# Side-chain replacements in a minibinder against a CarD family regulator

The target is a CarD family transcriptional regulator from Enterocloster, possibly a single domain of the full protein. Its binding site consists of an exposed β-strand, a nearby hydrophobic patch on a helix, and loops bearing charged residues.

Target sequence: MLKQGDRVLYETVGVCQVKNVSTLDFLKKDRLYYSICPVFQKDTVIYVPVDNEKVKMRPVMSREEAEEFISELPQIQGIQAENDKERFQMYKQMLFSGDRREWAAMIKGLRVLQKKRMEKGARLAVRDQEGMRTAQKLLHEELAAALEILPEQVPAYIQEKLCAQGEPLEA

Starting binder, 74 residues: SNNPILLHEIIKRLRSGNTLVTEIFLLKKDVYKVEFILITPKGEEEIFEVEVQIDEEEYSLLVDEVKKIVESIP

Computed backbone of the complex, before any changes:
Amino acid sequence: MLKQGDRVLYETVGVCQVKNVSTLDFLKKDRLYYSICPVFQKDTVIYVPVDNEKVKMRPVMSREEAEEFISELPQIQGIQAENDKERFQMYKQMLFSGDRREWAAMIKGLRVLQKKRMEKGARLAVRDQEGMRTAQKLLHEELAAALEILPEQVPAYIQEKLCAQGEPLEA
Amino acid sequence: SNNPILLHEIIKRLRSGNTLVTEIFLLKKDVYKVEFILITPKGEEEIFEVEVQIDEEEYSLLVDEVKKIVESIP
């Protein structure tokens, strides 16, 4: 059971903090709800039942886990699909997996596809663009929370960390 | 789909030179979003969002609560 102050990755919304655990008076029921707020998004509150086991929530990784994950990013292989239908299904599943390594693999695969499309004067499909933005948001927010920096600072932090290790620079 | 279906009652009020608009969206089965949108005379928007997981039978309770919240804003 989560408690006030806990930070979680909530579905595809991002990093949230538990503000309270209480009933909702207007429902006239004794069902308990988490009151959670996105950490990097203003003016939003989310009420989710404590007893809903279908909701995907997990703790944010530790700082140590974040540093290790960053060091391993160059070894993560980008995923590629044979056609648009397979790609949308595969990346959708990876996006909603809650697995940060799958998010990284998705981003890398989409960057390769994006480069190929740009060479032919084309852009990523709208769904691929939205998927990549969502995966990047989720990954950057989790790393930001673990490292105690802003999500906007995550790409530079990764570059500096990988450069110090003698690894190729990645975006 | 996860795209909202427009299921809402828009409540528009003038408060101290501002306009308050309230909308309720169905995001997916049993998940609703309420937006409270304050629009300044210059057209700037400040948005407060509430997401709540309730079943369809409880929707009228949500609407009533939103109305009470809007009516309580000075």

The binder's fourth strand pairs with the target's backbone at Asp43, Val45 and Tyr47, while its helix rests against target Phe26 and Leu27. However plausible they look, all structures and binding effects described here are computed predictions, not measurements. Each trial modifies the running best and is compared with it.

## Trial 1: position 52

The replacement is valine 52 to isoleucine, in the binder's fourth strand, where valine lies against target Tyr47. It is predicted to be advantageous, and the variant becomes the running best. Ile52 still meets Tyr47 and also reaches target Leu24 and Phe26. The extra carbon probably fills hydrophobic space while preserving the β-branched shape that suits a strand.

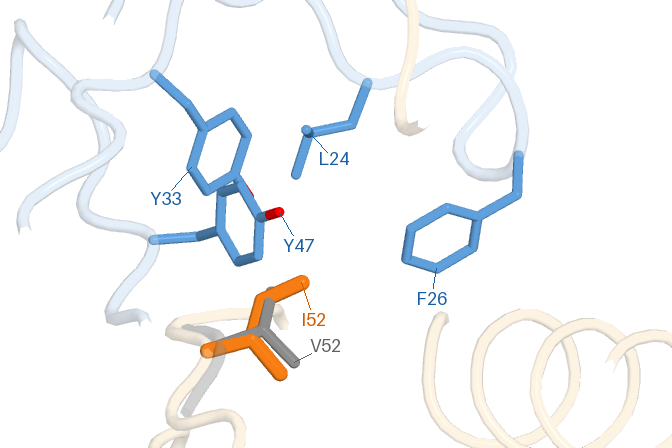
Valine 52 to isoleucine, with the old side chain in gray, the new one in orange, and target Leu24, Phe26, Tyr33 and Tyr47 in blue. In every panel, a dashed line is a polar contact in that particular model; the description keeps to bonds found in a majority of the models.

## Trial 2: positions 48 and 58

This trial combines phenylalanine 48 to glycine with glutamate 58 to leucine. Phe48, in the pairing strand, covers target Asp43 and Val45. Glu58, in the helix, touches target Leu27 and forms a salt bridge with target Lys29.

The predicted effect is strongly negative, and the binder cannot be placed reliably. Glycine may loosen the strand and leucine cannot form the salt bridge, but their effects cannot be separated.

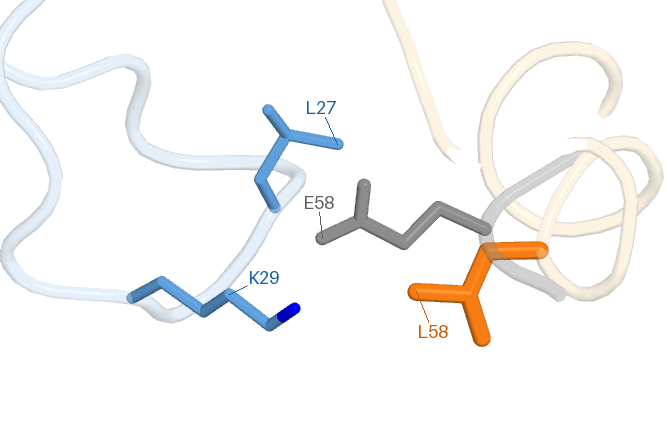
Glutamate 58 to leucine, overlaid on the earlier pose beside target Leu27 and Lys29.

## Trial 3: positions 48 and 54

Phenylalanine 48 to arginine alters the residue over target Asp43 and Val45, and isoleucine 54 to valine alters a loop residue touching target Leu27. The pair is predicted to be very damaging, with no dependable binding pose. Reduced hydrophobic contact at either position could be responsible.

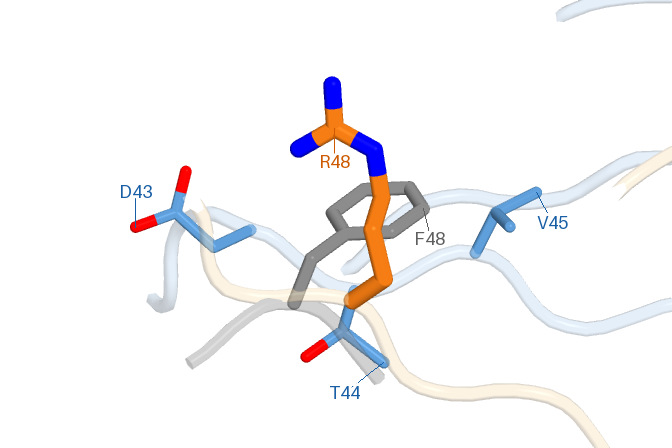
Phenylalanine 48 to arginine, overlaid on the earlier pose beside target Asp43, Thr44 and Val45.

## Trial 4: positions 1 and 55

The replacements are serine 1 to glutamine and aspartate 55 to tyrosine. The binder's terminal serine grazes target Asp25, while Asp55, in a loop, forms a salt bridge with target Lys29. The variant is far inferior by the score, and its placement is uncertain. Losing the charge pair may matter, though the terminal change could also contribute.

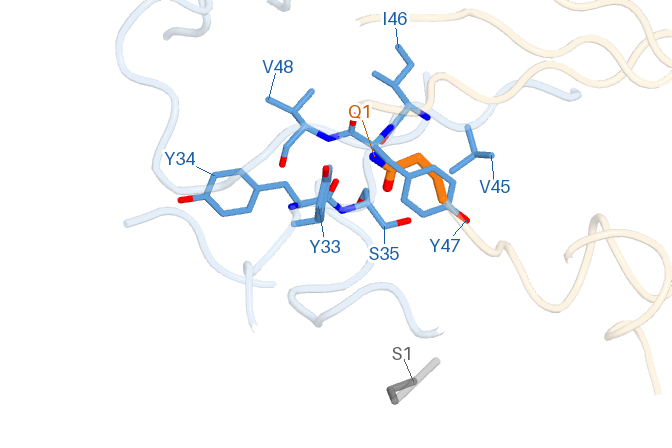
Serine 1 to glutamine, superposed on the earlier pose, with target Tyr33 to Ser35 and Val45 to Val48.

## Trial 5: positions 13 and 65

Arginine 13 to leucine accompanies glutamate 65 to aspartate. Arg13, in the binder's first strand, makes a salt bridge with target Asp43, and Glu65, in the helix, leans on target Phe26.

The combination is predicted to be tolerated, with no real gain, and is not carried forward. Leu13 has no lasting target contact, whereas Asp65 still reaches Phe26. This particular salt bridge appears dispensable.

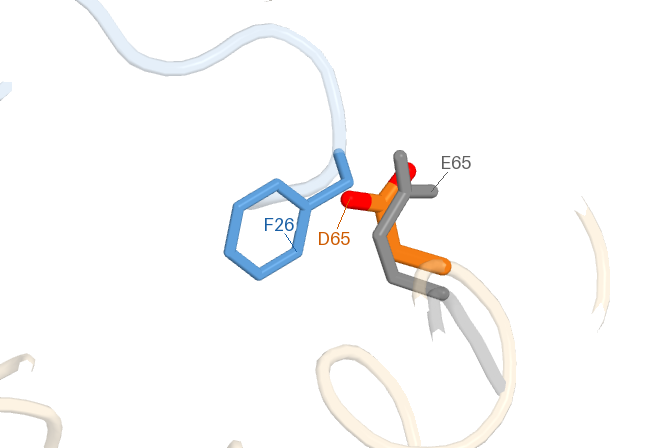
Glutamate 65 to aspartate beside target Phe26.

## Trial 6: position 1

Serine 1 to tyrosine is the sole replacement, at the terminus that brushes target Asp25. It is predicted to be very harmful, and no trustworthy pose emerges. The serine's faint contact does not explain so large an effect.

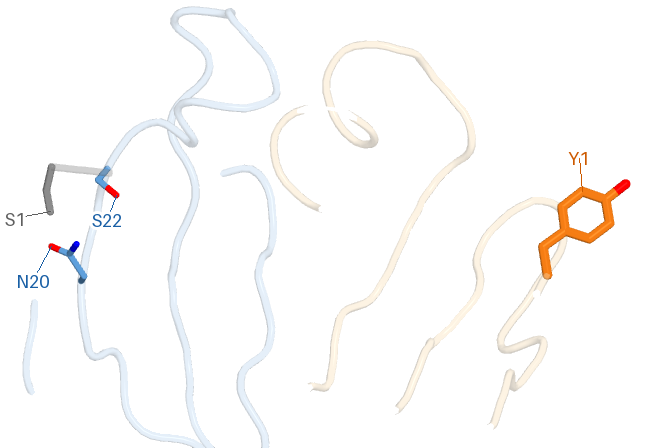
Serine 1 to tyrosine, superposed on the earlier pose, with target Asn20 and Ser22.

## Trial 7: positions 51 and 58

This trial pairs glutamate 51 to phenylalanine with glutamate 58 to aspartate. Binder Glu51 hydrogen-bonds to target Tyr10, touches Ile46 and pairs with the backbone of Val45 and Tyr47. Binder Glu58 meets target Leu27 and Lys29.

The predicted effect is severely negative, leaving the pose unresolved. The rigid ring may fit poorly beside the paired strands, or the shorter acid may reach Lys29 less well.

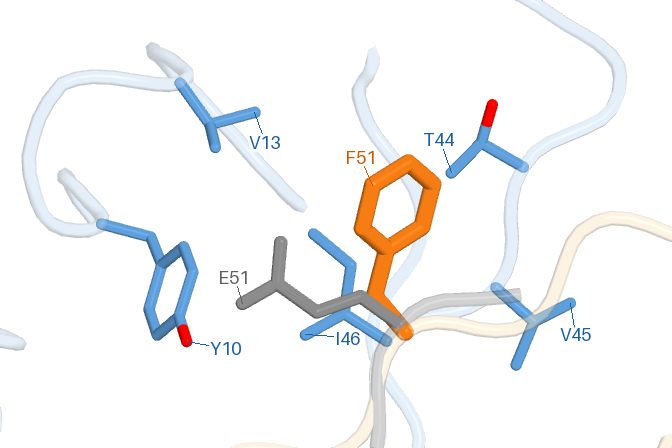
Glutamate 51 to phenylalanine with target Tyr10, Val13, Thr44, Val45 and Ile46.

## Trial 8: positions 47 and 58

Isoleucine 47 to tyrosine changes a strand residue that only skims target Asp43, and glutamate 58 to threonine changes the helix's contact with target Leu27 and Lys29. By the score, the variant is inferior.

The binder adopts a different pose, in which its own Tyr47 has no consistent partner. Thr58 touches target Phe26 and Leu27 and hydrogen-bonds to target Tyr33. These contacts may not make up for the lost salt bridge and altered fit.

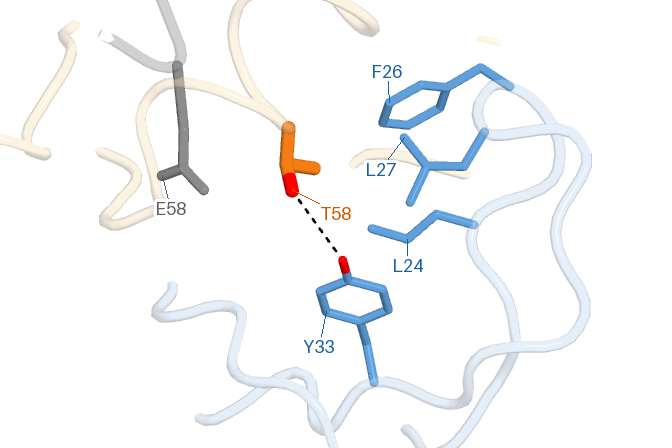
Glutamate 58 to threonine near target Leu24, Phe26, Leu27 and Tyr33, with the old binder overlaid on the new pose.

## Trial 9: positions 58 and 61

Both replacements lie in the binder's helix: glutamate 58 to arginine and leucine 61 to tyrosine. Each original residue touches target Leu27, and Glu58 also pairs with target Lys29.

Together they are predicted to be highly damaging. The binder sits differently, and neither new residue holds a target contact. Repulsion from Lys29 and crowding around Leu27 are both plausible causes.

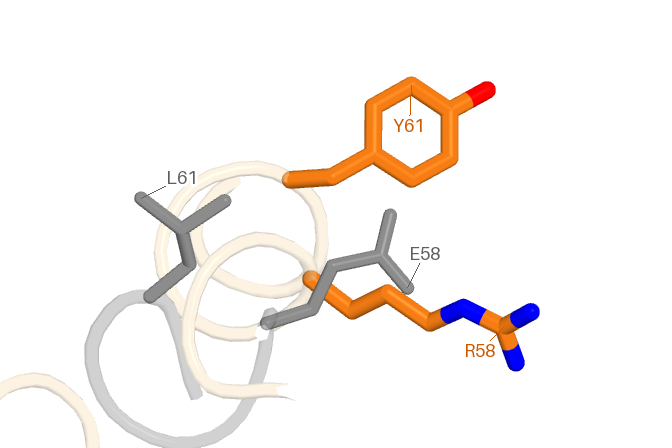
Glutamate 58 to arginine and leucine 61 to tyrosine, with the old binder overlaid on the new pose and no target residue near enough to draw.

## Trial 10: positions 49 and 51

Glutamate 49 to methionine and glutamate 51 to isoleucine both affect the pairing strand. Glu49 makes backbone hydrogen bonds with target Asp43 and Val45. Glu51 does so with target Val45 and Tyr47, besides touching Ile46 and bonding to Tyr10.

The variant is superior by the score and becomes the running best. Backbone pairing persists, Met49 lies against target Thr44, and Ile51 keeps the Ile46 contact without the Tyr10 bond. Elsewhere, binder Asp30 and Asp55 gain salt bridges to target Lys54 and Arg31, respectively. Uncharged side chains probably suit this largely nonpolar surface, although neither replacement can be credited alone.

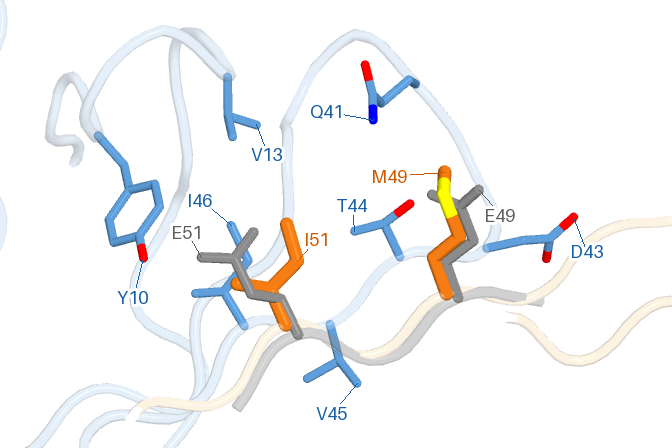
Glutamate 51 to isoleucine and glutamate 49 to methionine with target Tyr10, Val13, Gln41 and Asp43 to Ile46.

## Trial 11: position 1

The replacement is serine 1 to asparagine. In the running best, this serine touches and hydrogen-bonds to target Asn20. The change is predicted to be harmless but brings no advantage, so serine stays. Asn1 makes a backbone-mediated hydrogen bond with target Asp25, and binder Asn3 gains a bond to target Tyr47, suggesting an even exchange of polar contacts.

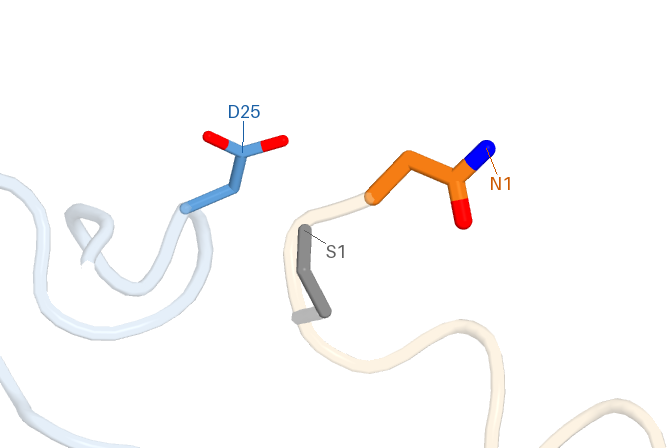
Serine 1 to asparagine beside target Asp25, with the old binder superposed on the new pose.

## Trial 12: positions 6 and 50

Leucine 6 to proline comes with valine 50 to isoleucine. Val50, in the pairing strand, rests on target Val45 and Tyr47, which Leu6 scarcely reaches from the first strand.

The predicted effect is neutral, and neither replacement is kept. Pro6 has no stable target contact, and Ile50 retains only the contact with Tyr47. A branched hydrophobic residue against that ring may be sufficient.

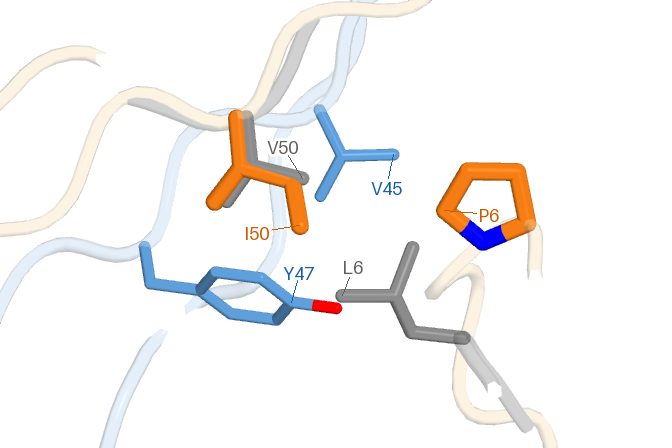
Valine 50 to isoleucine and leucine 6 to proline with target Val45 and Tyr47.

## Trial 13: position 53

Glutamine 53 to tyrosine changes the end of the pairing strand. Gln53 touches target Pro49, hydrogen-bonds to Asn52 and has backbone-mediated bonds with Tyr33 and Tyr47. The variant is about level by the score and is not adopted.

Tyr53 keeps the backbone bonds and the Pro49 contact, bonds to target Tyr10 instead of Asn52, and reaches target Val48 and Val55. Binder Asn3 engages target Tyr47, but binder Asp30 loses target Lys54. The gains and losses may cancel.

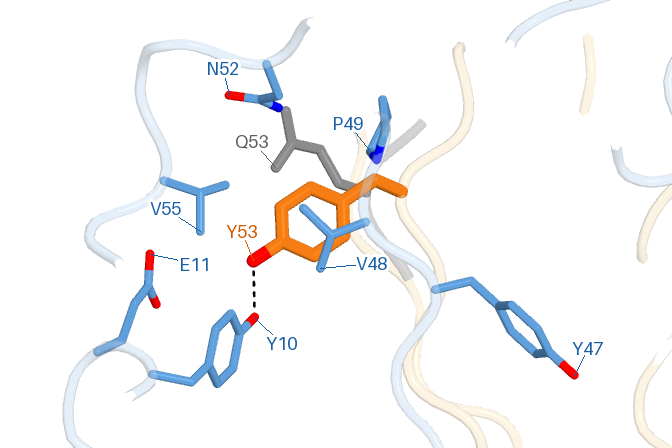
Glutamine 53 to tyrosine among target Tyr10, Glu11, Tyr47, Val48, Pro49, Asn52 and Val55.

## Trial 14: positions 46 and 49

The replacements are glutamate 46 to arginine and methionine 49 to threonine, both in the fourth strand. Glu46 sits near the similarly charged target Asp43, while Met49 touches target Thr44 and takes part in backbone pairing.

The pair is predicted to be helpful and joins the running best. Arg46 forms a salt bridge with Asp43, and Thr49 preserves the methionine's contacts. Turning repulsion into attraction is a likely reason, though threonine's preference for strands may also contribute.

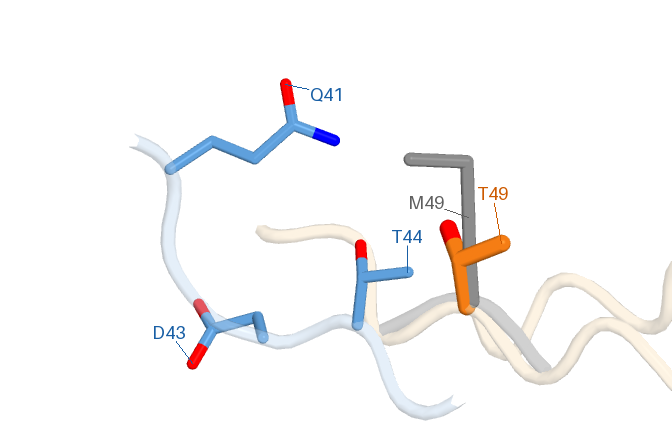
Methionine 49 to threonine beside target Gln41, Asp43 and Thr44.

## Trial 15: positions 30 and 50

Aspartate 30 to asparagine alters the loop residue paired with target Lys54, and valine 50 to threonine alters the strand residue on target Val45 and Tyr47. The predicted effect is strongly negative.

The pose shifts, Asn30 has no persistent contact, and Thr50 touches only Tyr47. Binder Lys28 also loses its hydrogen bond to the backbone of Lys54. Both replacements roughly preserve size, which points to the missing charge, a hydroxyl in a hydrophobic contact, or both.

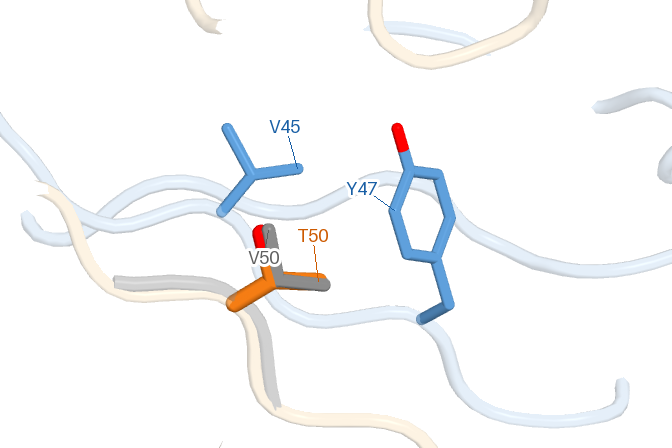
Valine 50 to threonine beside target Val45 and Tyr47.

## Trial 16: positions 51 and 55

This trial combines isoleucine 51 to tyrosine with aspartate 55 to glutamine. Ile51 rests on target Ile46, and Asp55 forms salt bridges with target Lys29 and Arg31. The combination is predicted to be harmful.

Tyr51 keeps the strand contacts and adds target Thr44, but Gln55 merely grazes Lys29. Binder Lys28 and Asp30 also lose their bonds to target Lys54. The lost charge pairs probably outweigh any added packing.

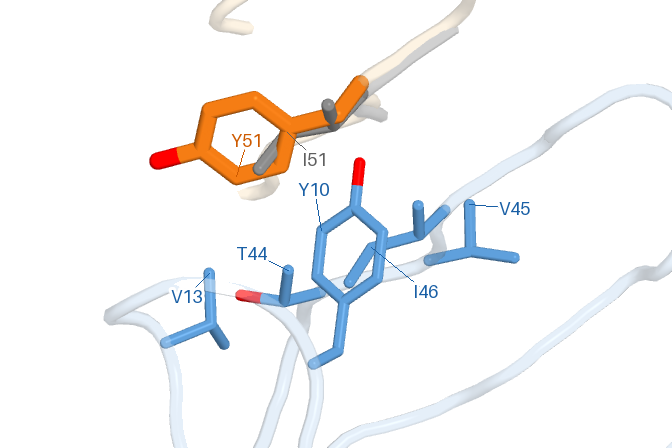
Isoleucine 51 to tyrosine with target Tyr10, Val13, Thr44, Val45 and Ile46.

## Trial 17: positions 46 and 51

Arginine 46 to lysine changes the salt-bridge partner of target Asp43, and isoleucine 51 to threonine changes the residue on target Ile46. The variant is inferior by the score.

Lys46 hardly reaches Asp43, Thr51 retains the backbone pairing and the Ile46 contact, and binder Lys28 and Asp30 again lose their bonds to target Lys54. A poorer charge pair and a smaller nonpolar surface may both play a part.

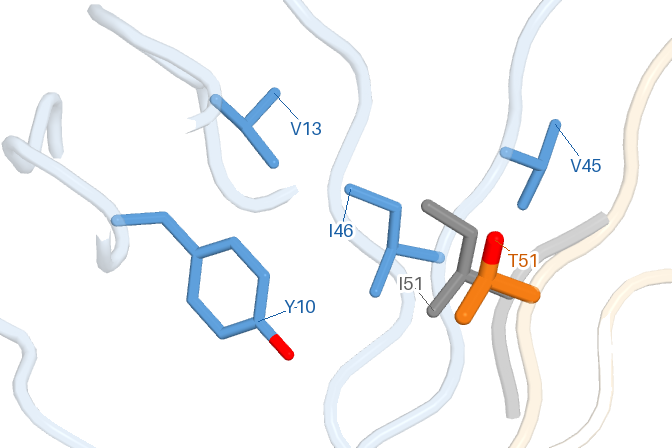
Isoleucine 51 to threonine with target Tyr10, Val13, Val45 and Ile46.

## The overall best design

The best design comes from trial 14 and is far superior to the start by the score. It carries glutamate 46 to arginine, glutamate 49 to threonine, glutamate 51 to isoleucine and valine 52 to isoleucine, all in the pairing strand, and its interface is predicted with confidence.

Final sequence: SNNPILLHEIIKRLRSGNTLVTEIFLLKKDVYKVEFILITPKGEERIFTVIIQIDEEEYSLLVDEVKKIVESIP

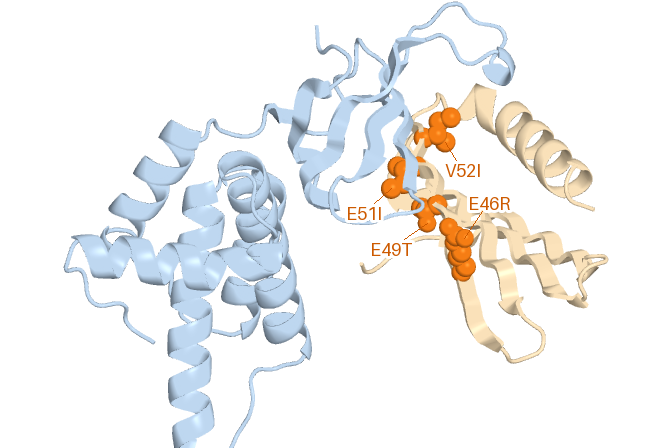
The final complex, with the target in pale blue, the binder in pale orange and side chains that differ from the start as orange spheres.

## What this target wants from a binder

The predictions favor a strand whose residues 49, 51 and 53 pair with the target's backbone at Asp43, Val45 and Tyr47. They prefer an uncharged residue at binder position 49 and branched hydrophobic residues at 50 to 52, while 53 accepts glutamine or tyrosine. Isoleucine at 52, against target Phe26 and Tyr47, is the only gain traced to a single replacement.

Around the strand, the favored design matches the target's charges: binder Arg46 faces Asp43, Asp30 faces Lys54, Asp55 faces Lys29 and Arg31, and Glu58 faces Lys29. It also keeps its own Phe48 and uses Ile54, Leu61 and Leu62 to cover target Phe26 and Leu27.

The predictions disfavor variants that replace binder Phe48, Asp30, Asp55 or Glu58, put threonine at 50 or 51, or put an aromatic ring at 51 or 61, although each of these cautions rests on paired replacements. Tyrosine at position 1 is disfavored on its own, for reasons the modelled contacts do not reveal.